The target is a SnoaL-like domain-containing protein from Actinomycetes.

Target sequence: MTQSNDTLFREFVEAFNTKDADRLAPYLHPDVVFHAYGDERVRGLDAVLDVWRGVFGTFAEIRFATVHQAVDGDVVIAEQVHGLGLPGRPVASVMNMAIYEIRDGRIAAWRDYTNPQYASTLVSG

Starting nanobody (VHH) sequence: QLQLVESGGGLVQAGGSMRLSCAASRNIIIFAMGWHRQAPGKQRELVAKINGDRIYYADSVKGRFTISRDNTKNTVYLQMNSLKVEDTAVYYCAARDVFDFRYYWGQGTQVTVSS

Every structure and binding outcome here is predicted by computation, and none has been measured.

With each chain numbered sequentially and the starting nanobody as the parent sequence, what does N51V/G52S/F99E in CDR2 and CDR3 do?

Result: It is predicted to weaken binding greatly. In the parent, binder Asn51 hydrogen-bonds to target Thr58, binder Gly52 grazes target Gly57, and binder Phe99 lies against target Phe59, Leu84, Pro116, Ala119, Ser120 and Val123. The design has no reliable pose. A charged glutamate probably suits that mostly nonpolar patch poorly, but the three swaps cannot be separated. None is kept.

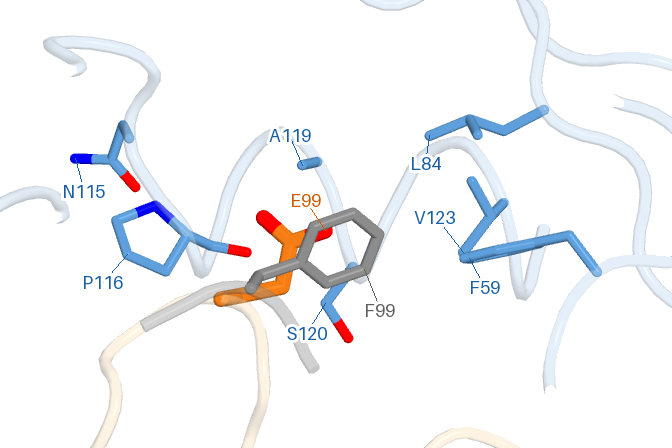
F99E is laid onto the parent's pose near target Phe59, Leu84 and Val123, with the old side chain gray, the new one orange and target residues blue. Dashes in these pictures mark polar contacts in a single prediction; the text follows the consensus of the predictions, so the two can differ.

How does I30L/R96E/D100G, in CDR1 and CDR3, compare with the parent?

Result: Predicted affinity is far lower, and the parent stays. Binder Ile30 originally rests on target Leu86 and binder Asp100 on target Pro116, while binder Arg96 skims target Val42 and Val51. The new complex cannot be modelled confidently, so charge reversal and a more flexible CDR3 are only possible explanations.

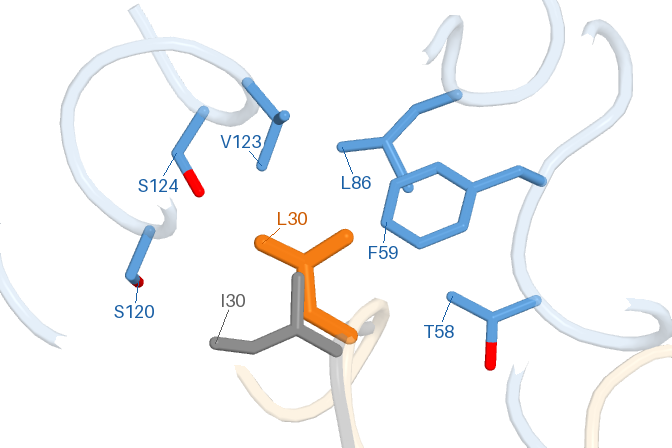
I30L is overlaid on the parent's pose beside target Phe59, Leu86 and Val123.

What happens with K49N/F99T, one swap in CDR2 and one in CDR3?

Result: This design is predicted to bind more tightly and becomes the parent sequence. The salt bridge from binder Lys49 to target Asp50 dwindles to a faint touch, and binder Thr99 retains only target Ser120 from the phenylalanine's patch. Binder Asn51 also loses its hydrogen bond to target Thr58. In exchange, binder Arg96 settles against target Val51, and binder Arg54 hydrogen-bonds to the backbone of target Lys19, despite their like charges. These contacts do not readily explain the gain.

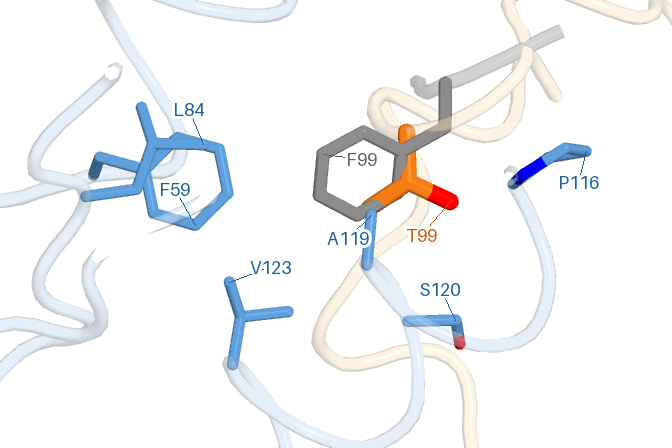
F99T is shown with target Phe59, Leu84, Pro116 and Ser120.

What does I30T/A32Q/R54N, in CDR1 and CDR2, do to this parent?

Result: It is predicted to bind much more weakly and is dropped. Binder Thr30 still meets target Leu86, and binder Gln32 and Asn51 gain hydrogen bonds to the backbones of target Asp50 and Gly54, respectively. However, the shorter binder Asn54 loses the bond to target Lys19 and only brushes target Phe56 and Gly57, where arginine packed. Losing that reach may outweigh the added bonds.

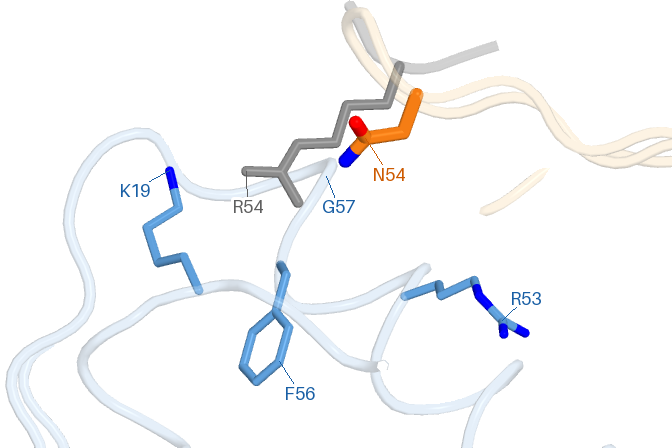
R54N appears beside target Lys19, Arg53, Phe56 and Gly57.

How does N51D/D53L/R96Y, spanning CDR2 and CDR3, fare?

Result: Predicted affinity falls sharply, so the parent is retained. There, binder Asn51 lies against target Gly54, binder Asp53 just reaches target Gly57, and binder Arg96 meets target Val51. Moving a negative charge and adding a ring along this target helix may spoil the fit, though no dependable pose shows how.

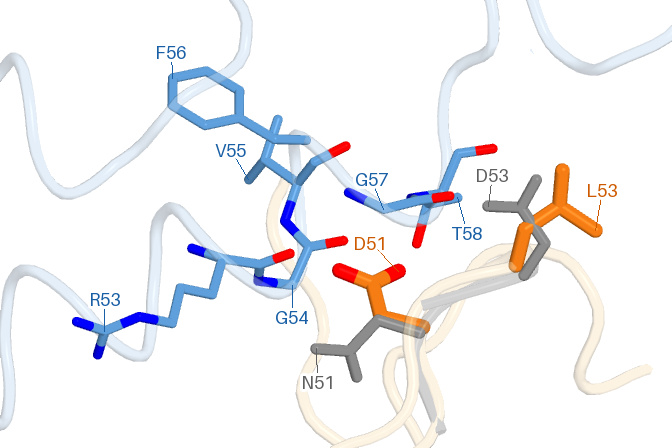
N51D and D53L are placed on the parent's pose along target Arg53 to Thr58.

What is the effect of T99F alone in CDR3?

Result: The swap is predicted to weaken binding greatly, and binder Thr99 stays. Phenylalanine regains its broad patch, including target Phe59, Leu84 and Val123, but binder Arg54 loses target Lys19 and Phe56. Threonine is therefore favored in this background, perhaps because accommodating the ring disturbs CDR2. More contact at one position need not improve the whole interface.

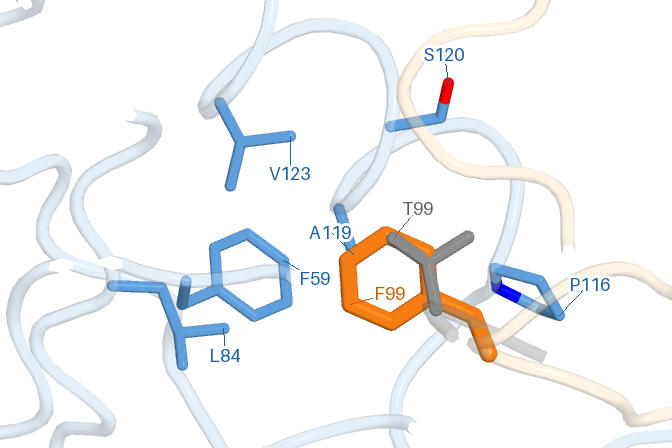
T99F is shown among target Phe59, Leu84, Ser120 and Val123.

How does the binder respond to F101L in CDR3?

Result: It is predicted to bind far more weakly, and the swap is set aside. Binder Phe101 fits among target Phe34, Ala36, Val51, Trp52 and Val55, whereas the leucine design cannot be placed with confidence. Leucine is also hydrophobic, but with its present neighbors it may fill too little of this site.

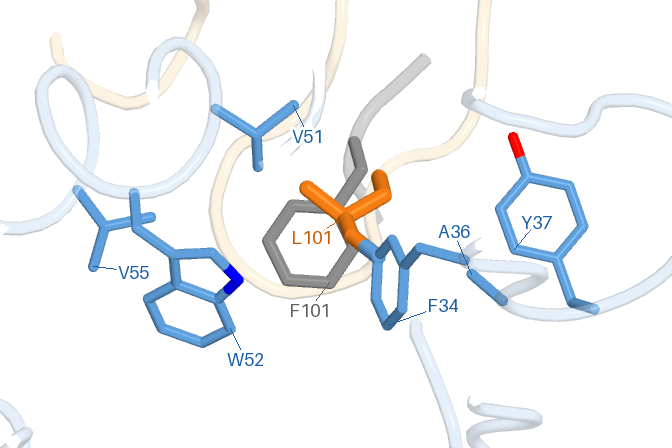
F101L is drawn with target Phe34, Ala36, Val51, Trp52 and Val55.

What follows from the CDR3 pair V98F/F101L?

Result: Predicted affinity is again far lower, leaving the parent unchanged. Binder Val98 ordinarily contacts target Val55, Thr58 and Phe59, next to the site of binder Phe101. A larger side chain at 98 does not make up for a smaller one at 101 here, and no trustworthy pose emerges.

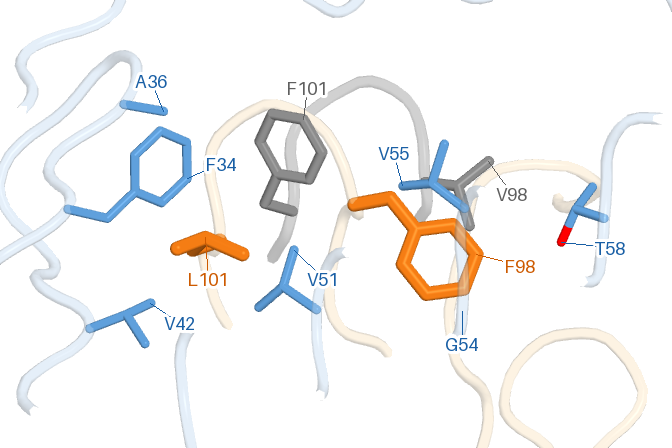
F101L and V98F appear with target Phe34, Val51, Val55 and Thr58.

What does G52N/V98Y, in CDR2 and CDR3, change?

Result: It is predicted to weaken binding substantially and is not kept. Where glycine made only light contact, binder Asn52 hydrogen-bonds to the backbones of target Gly57 and Thr58 and meets target Pro87. Binder Tyr98 keeps target Val55 but trades target Thr58 and Phe59 for Val51 and Gly54. Meanwhile binder Asn51 leaves target Gly54, and binder Arg54 leaves target Lys19. The new contacts may come at the cost of a better CDR2 arrangement.

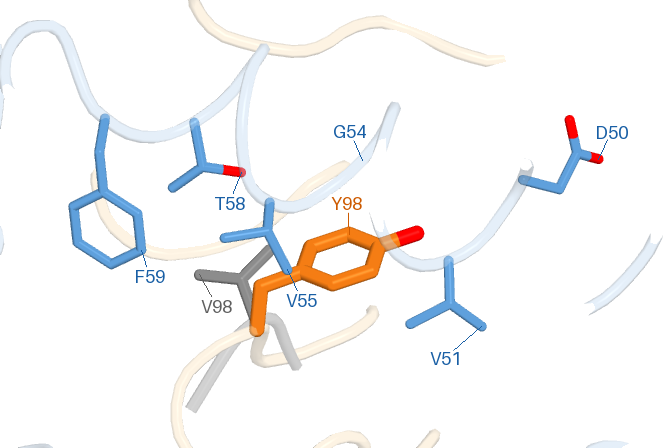
V98Y is shown beside target Val51, Gly54, Val55, Thr58 and Phe59.

How does I29V/N51H/R102W, with one swap in each CDR, compare?

Result: The design is predicted to bind much more weakly, so the parent stands. Binder Ile29, Asn51 and Arg102 rest on target Leu86, Gly54 and Tyr37, respectively. Trimming the first and putting rings at the others could upset this packing, but the uncertain pose leaves the cause open.

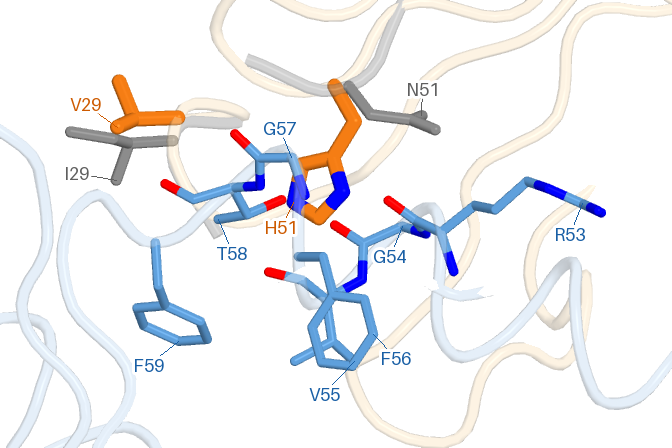
N51H and I29V are overlaid on the parent's pose near target Gly54, Thr58 and Phe59.

What comes of I30H/N51Y/R96M, also spread across the three CDRs?

Result: Predicted affinity is far lower, and the swaps are discarded. The pose shifts: binder residue 30 moves from target Leu86 to Val123, binder residue 51 from target Gly54 to Thr58, Leu86 and Pro87, and binder residue 96 from target Val51 to Val55 and Thr58. Binder Asn49 gains a hydrogen bond to target Thr58, but binder Arg54 loses target Lys19 and Phe56. The shifted arrangement seems to be a poorer fit.

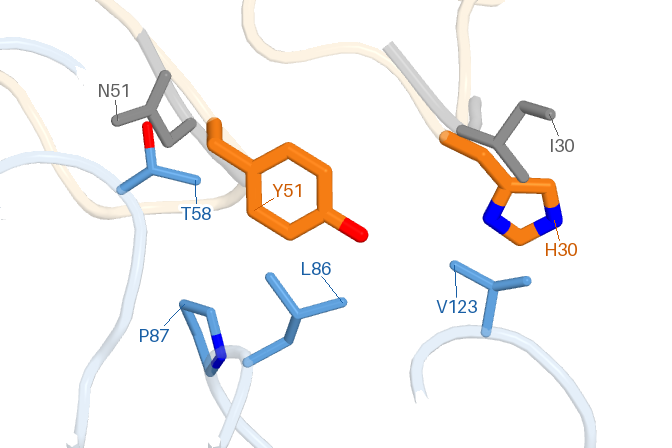
N51Y and I30H are shown near target Thr58, Leu86, Pro87 and Val123, with the parent laid onto the new pose.

What does the single CDR3 swap R102F do?

Result: It is predicted to weaken binding severely, and arginine stays. Binder Arg102 lies against target Tyr37. Although phenylalanine might seem a natural partner for tyrosine, the design has no reliable pose. Arginine's charge or flexibility may matter beside this target loop, which includes the acidic Asp39 and Glu40.

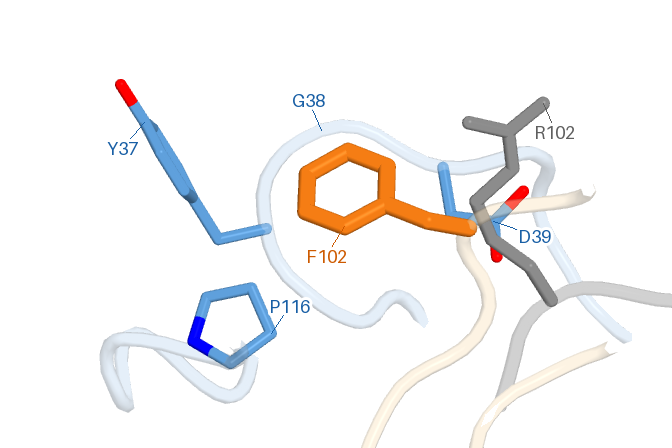
R102F is drawn with target Tyr37, Gly38, Asp39 and Pro116.

How does G52H/R96E, in CDR2 and CDR3, affect binding?

Result: Much weaker binding is predicted, and neither swap is retained. Binder Gly52 sits lightly by target Gly57 and Thr58, and binder Arg96 contacts target Val51. Histidine could strain the CDR2 turn, or glutamate could be unwelcome near acidic target residues. Without a confident pose, both remain conjecture.

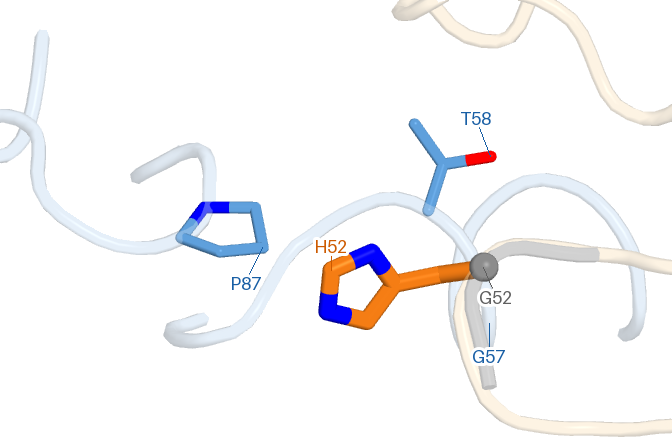
G52H is placed on the parent's pose by target Gly57, Thr58 and Pro87.

What happens when CDR3 carries R96S/V98H/D100H?

Result: Predicted affinity drops steeply, and the parent remains. The swaps alter binder residues that meet target Val51 (Arg96), target Val55, Thr58 and Phe59 (Val98), and target Tyr37 and Pro116 (Asp100). A polar histidine may suit valine's largely hydrophobic surroundings poorly, but the new contacts cannot be assigned reliably.

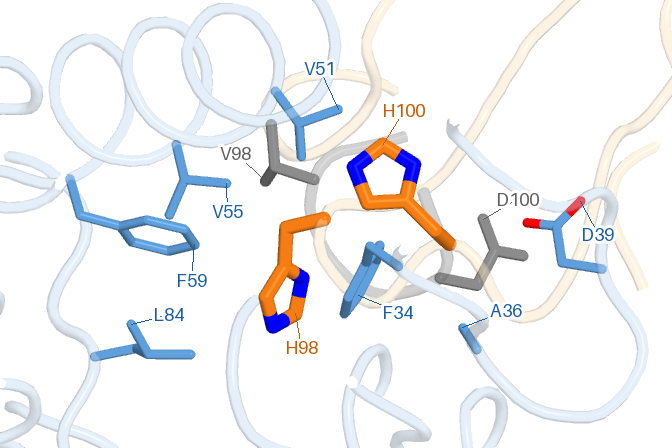
V98H and D100H appear with target Phe34, Asp39, Val55 and Phe59.

What happens when CDR3 carries V98F/T99F/F101L?

Result: The combination is predicted to strengthen binding and becomes the parent sequence. In a shifted pose, binder Phe98 covers target Gly54, Val55 and Thr58; binder Phe99 spreads over target Leu84, Pro116, Ala119, Ser120 and Val123; and binder Leu101 fits among target Phe34, Ala36, Val42 and Val51. Binder Asn51 gains a hydrogen bond to the backbone of target Asp50, and binder Asp53 settles on target Gly57. Binder Arg54 gives up target Lys19 and Phe56 and approaches the like-charged target Arg53.

Both T99F and V98F/F101L sharply lower predicted affinity when made separately in the same parent, so their effects depend on each other. The three side chains probably repack as a unit.

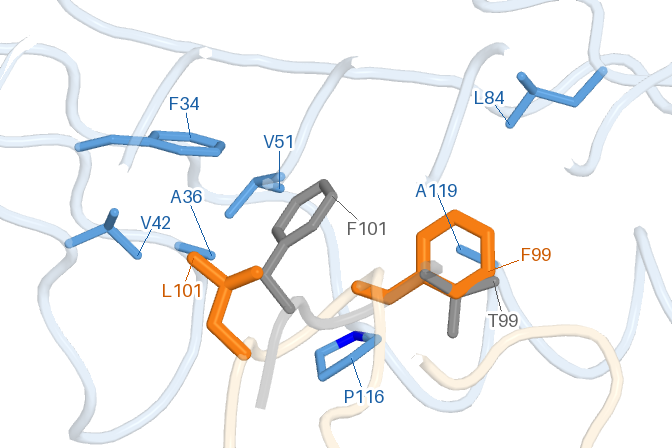
F101L and T99F are shown with target Phe34, Val42, Val51, Leu84 and Pro116.

How does I30T/R96S, in CDR1 and CDR3, fare on this parent?

Result: It is predicted to bind far more weakly and is dropped. Binder Thr30, like isoleucine, only grazes target Phe59, Ser120 and Val123. Binder Ser96 loses arginine's faint contact with target Val42 and Val51, and binder Asp53 no longer rests on target Gly57. These small changes do not explain so large an effect.

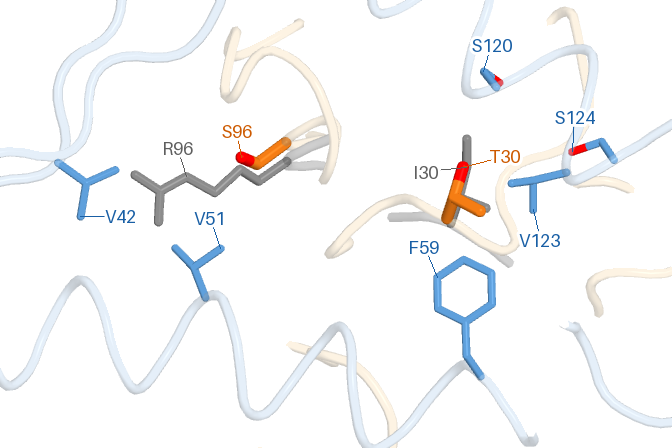
I30T and R96S are drawn with target Val42, Val51, Phe59 and Val123.

What is the effect of D97S in CDR3?

Result: Predicted affinity is higher, and the swap is kept. Neither aspartate nor serine at binder position 97 makes a steady contact with the target, so the benefit is presumably indirect, perhaps through loop shape or removal of a negative charge.

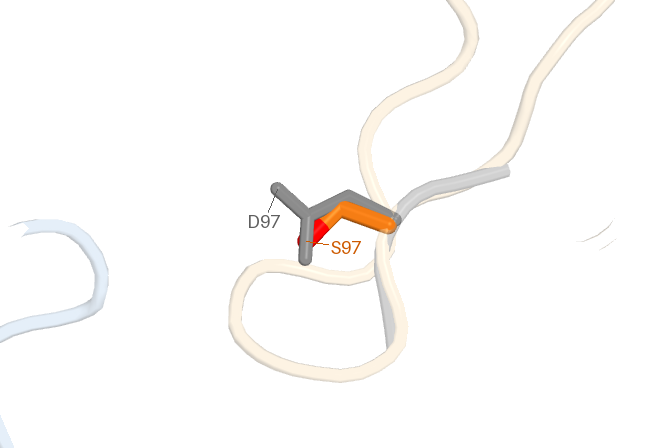
D97S is shown with no target residue close enough to be drawn.

The best design overall carries K49N/D97S/V98F/F101L relative to the start. It is predicted to bind far more tightly than the starting nanobody, with a confidently modelled interface.

Final sequence: QLQLVESGGGLVQAGGSMRLSCAASRNIIIFAMGWHRQAPGKQRELVANINGDRIYYADSVKGRFTISRDNTKNTVYLQMNSLKVEDTAVYYCAARSFFDLRYYWGQGTQVTVSS

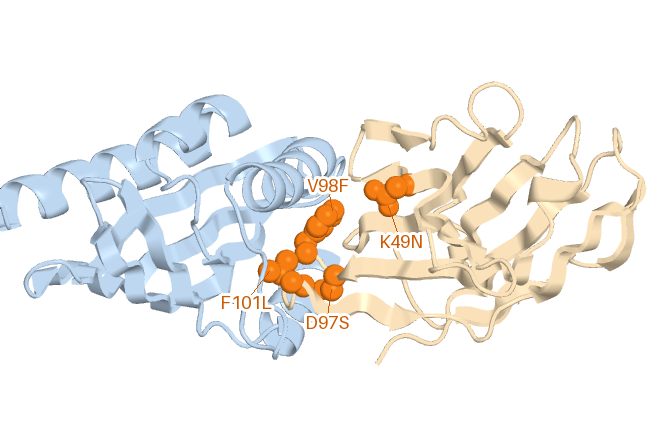
The whole final complex shows the target in pale blue and the binder in pale orange, with side chains that differ from the start as orange spheres.

The predictions favor a hydrophobic CDR3 whose side chains are matched as a set. Binder Phe98 lays a ring on the target helix around Val55, binder Phe99 covers target Leu84 and the helix from Pro116 to Val123, and the smaller binder Leu101 fits by target Phe34 and Val51. Beside this core, they favor a small neutral serine at binder 97 and retain binder Asp100 against target Pro116 and binder Arg102 against target Glu40. The aliphatic binder Ile29 and Ile30 meet target Leu86 and Ser120, the amide of binder Asn51 bonds to the backbone of target Asp50, and binder Arg54 lies along target Arg53, although no single swap isolates these CDR1 and CDR2 roles.

The predictions argue against an aromatic residue at binder 102 and against adopting the core swaps piecemeal. Every design that replaces binder Ile30, Asn51, Gly52 or Arg96 also has much lower predicted affinity, always alongside other swaps. Added hydrogen bonds or broader packing are not enough by themselves, and what this target appears to reward is loops that fit it together.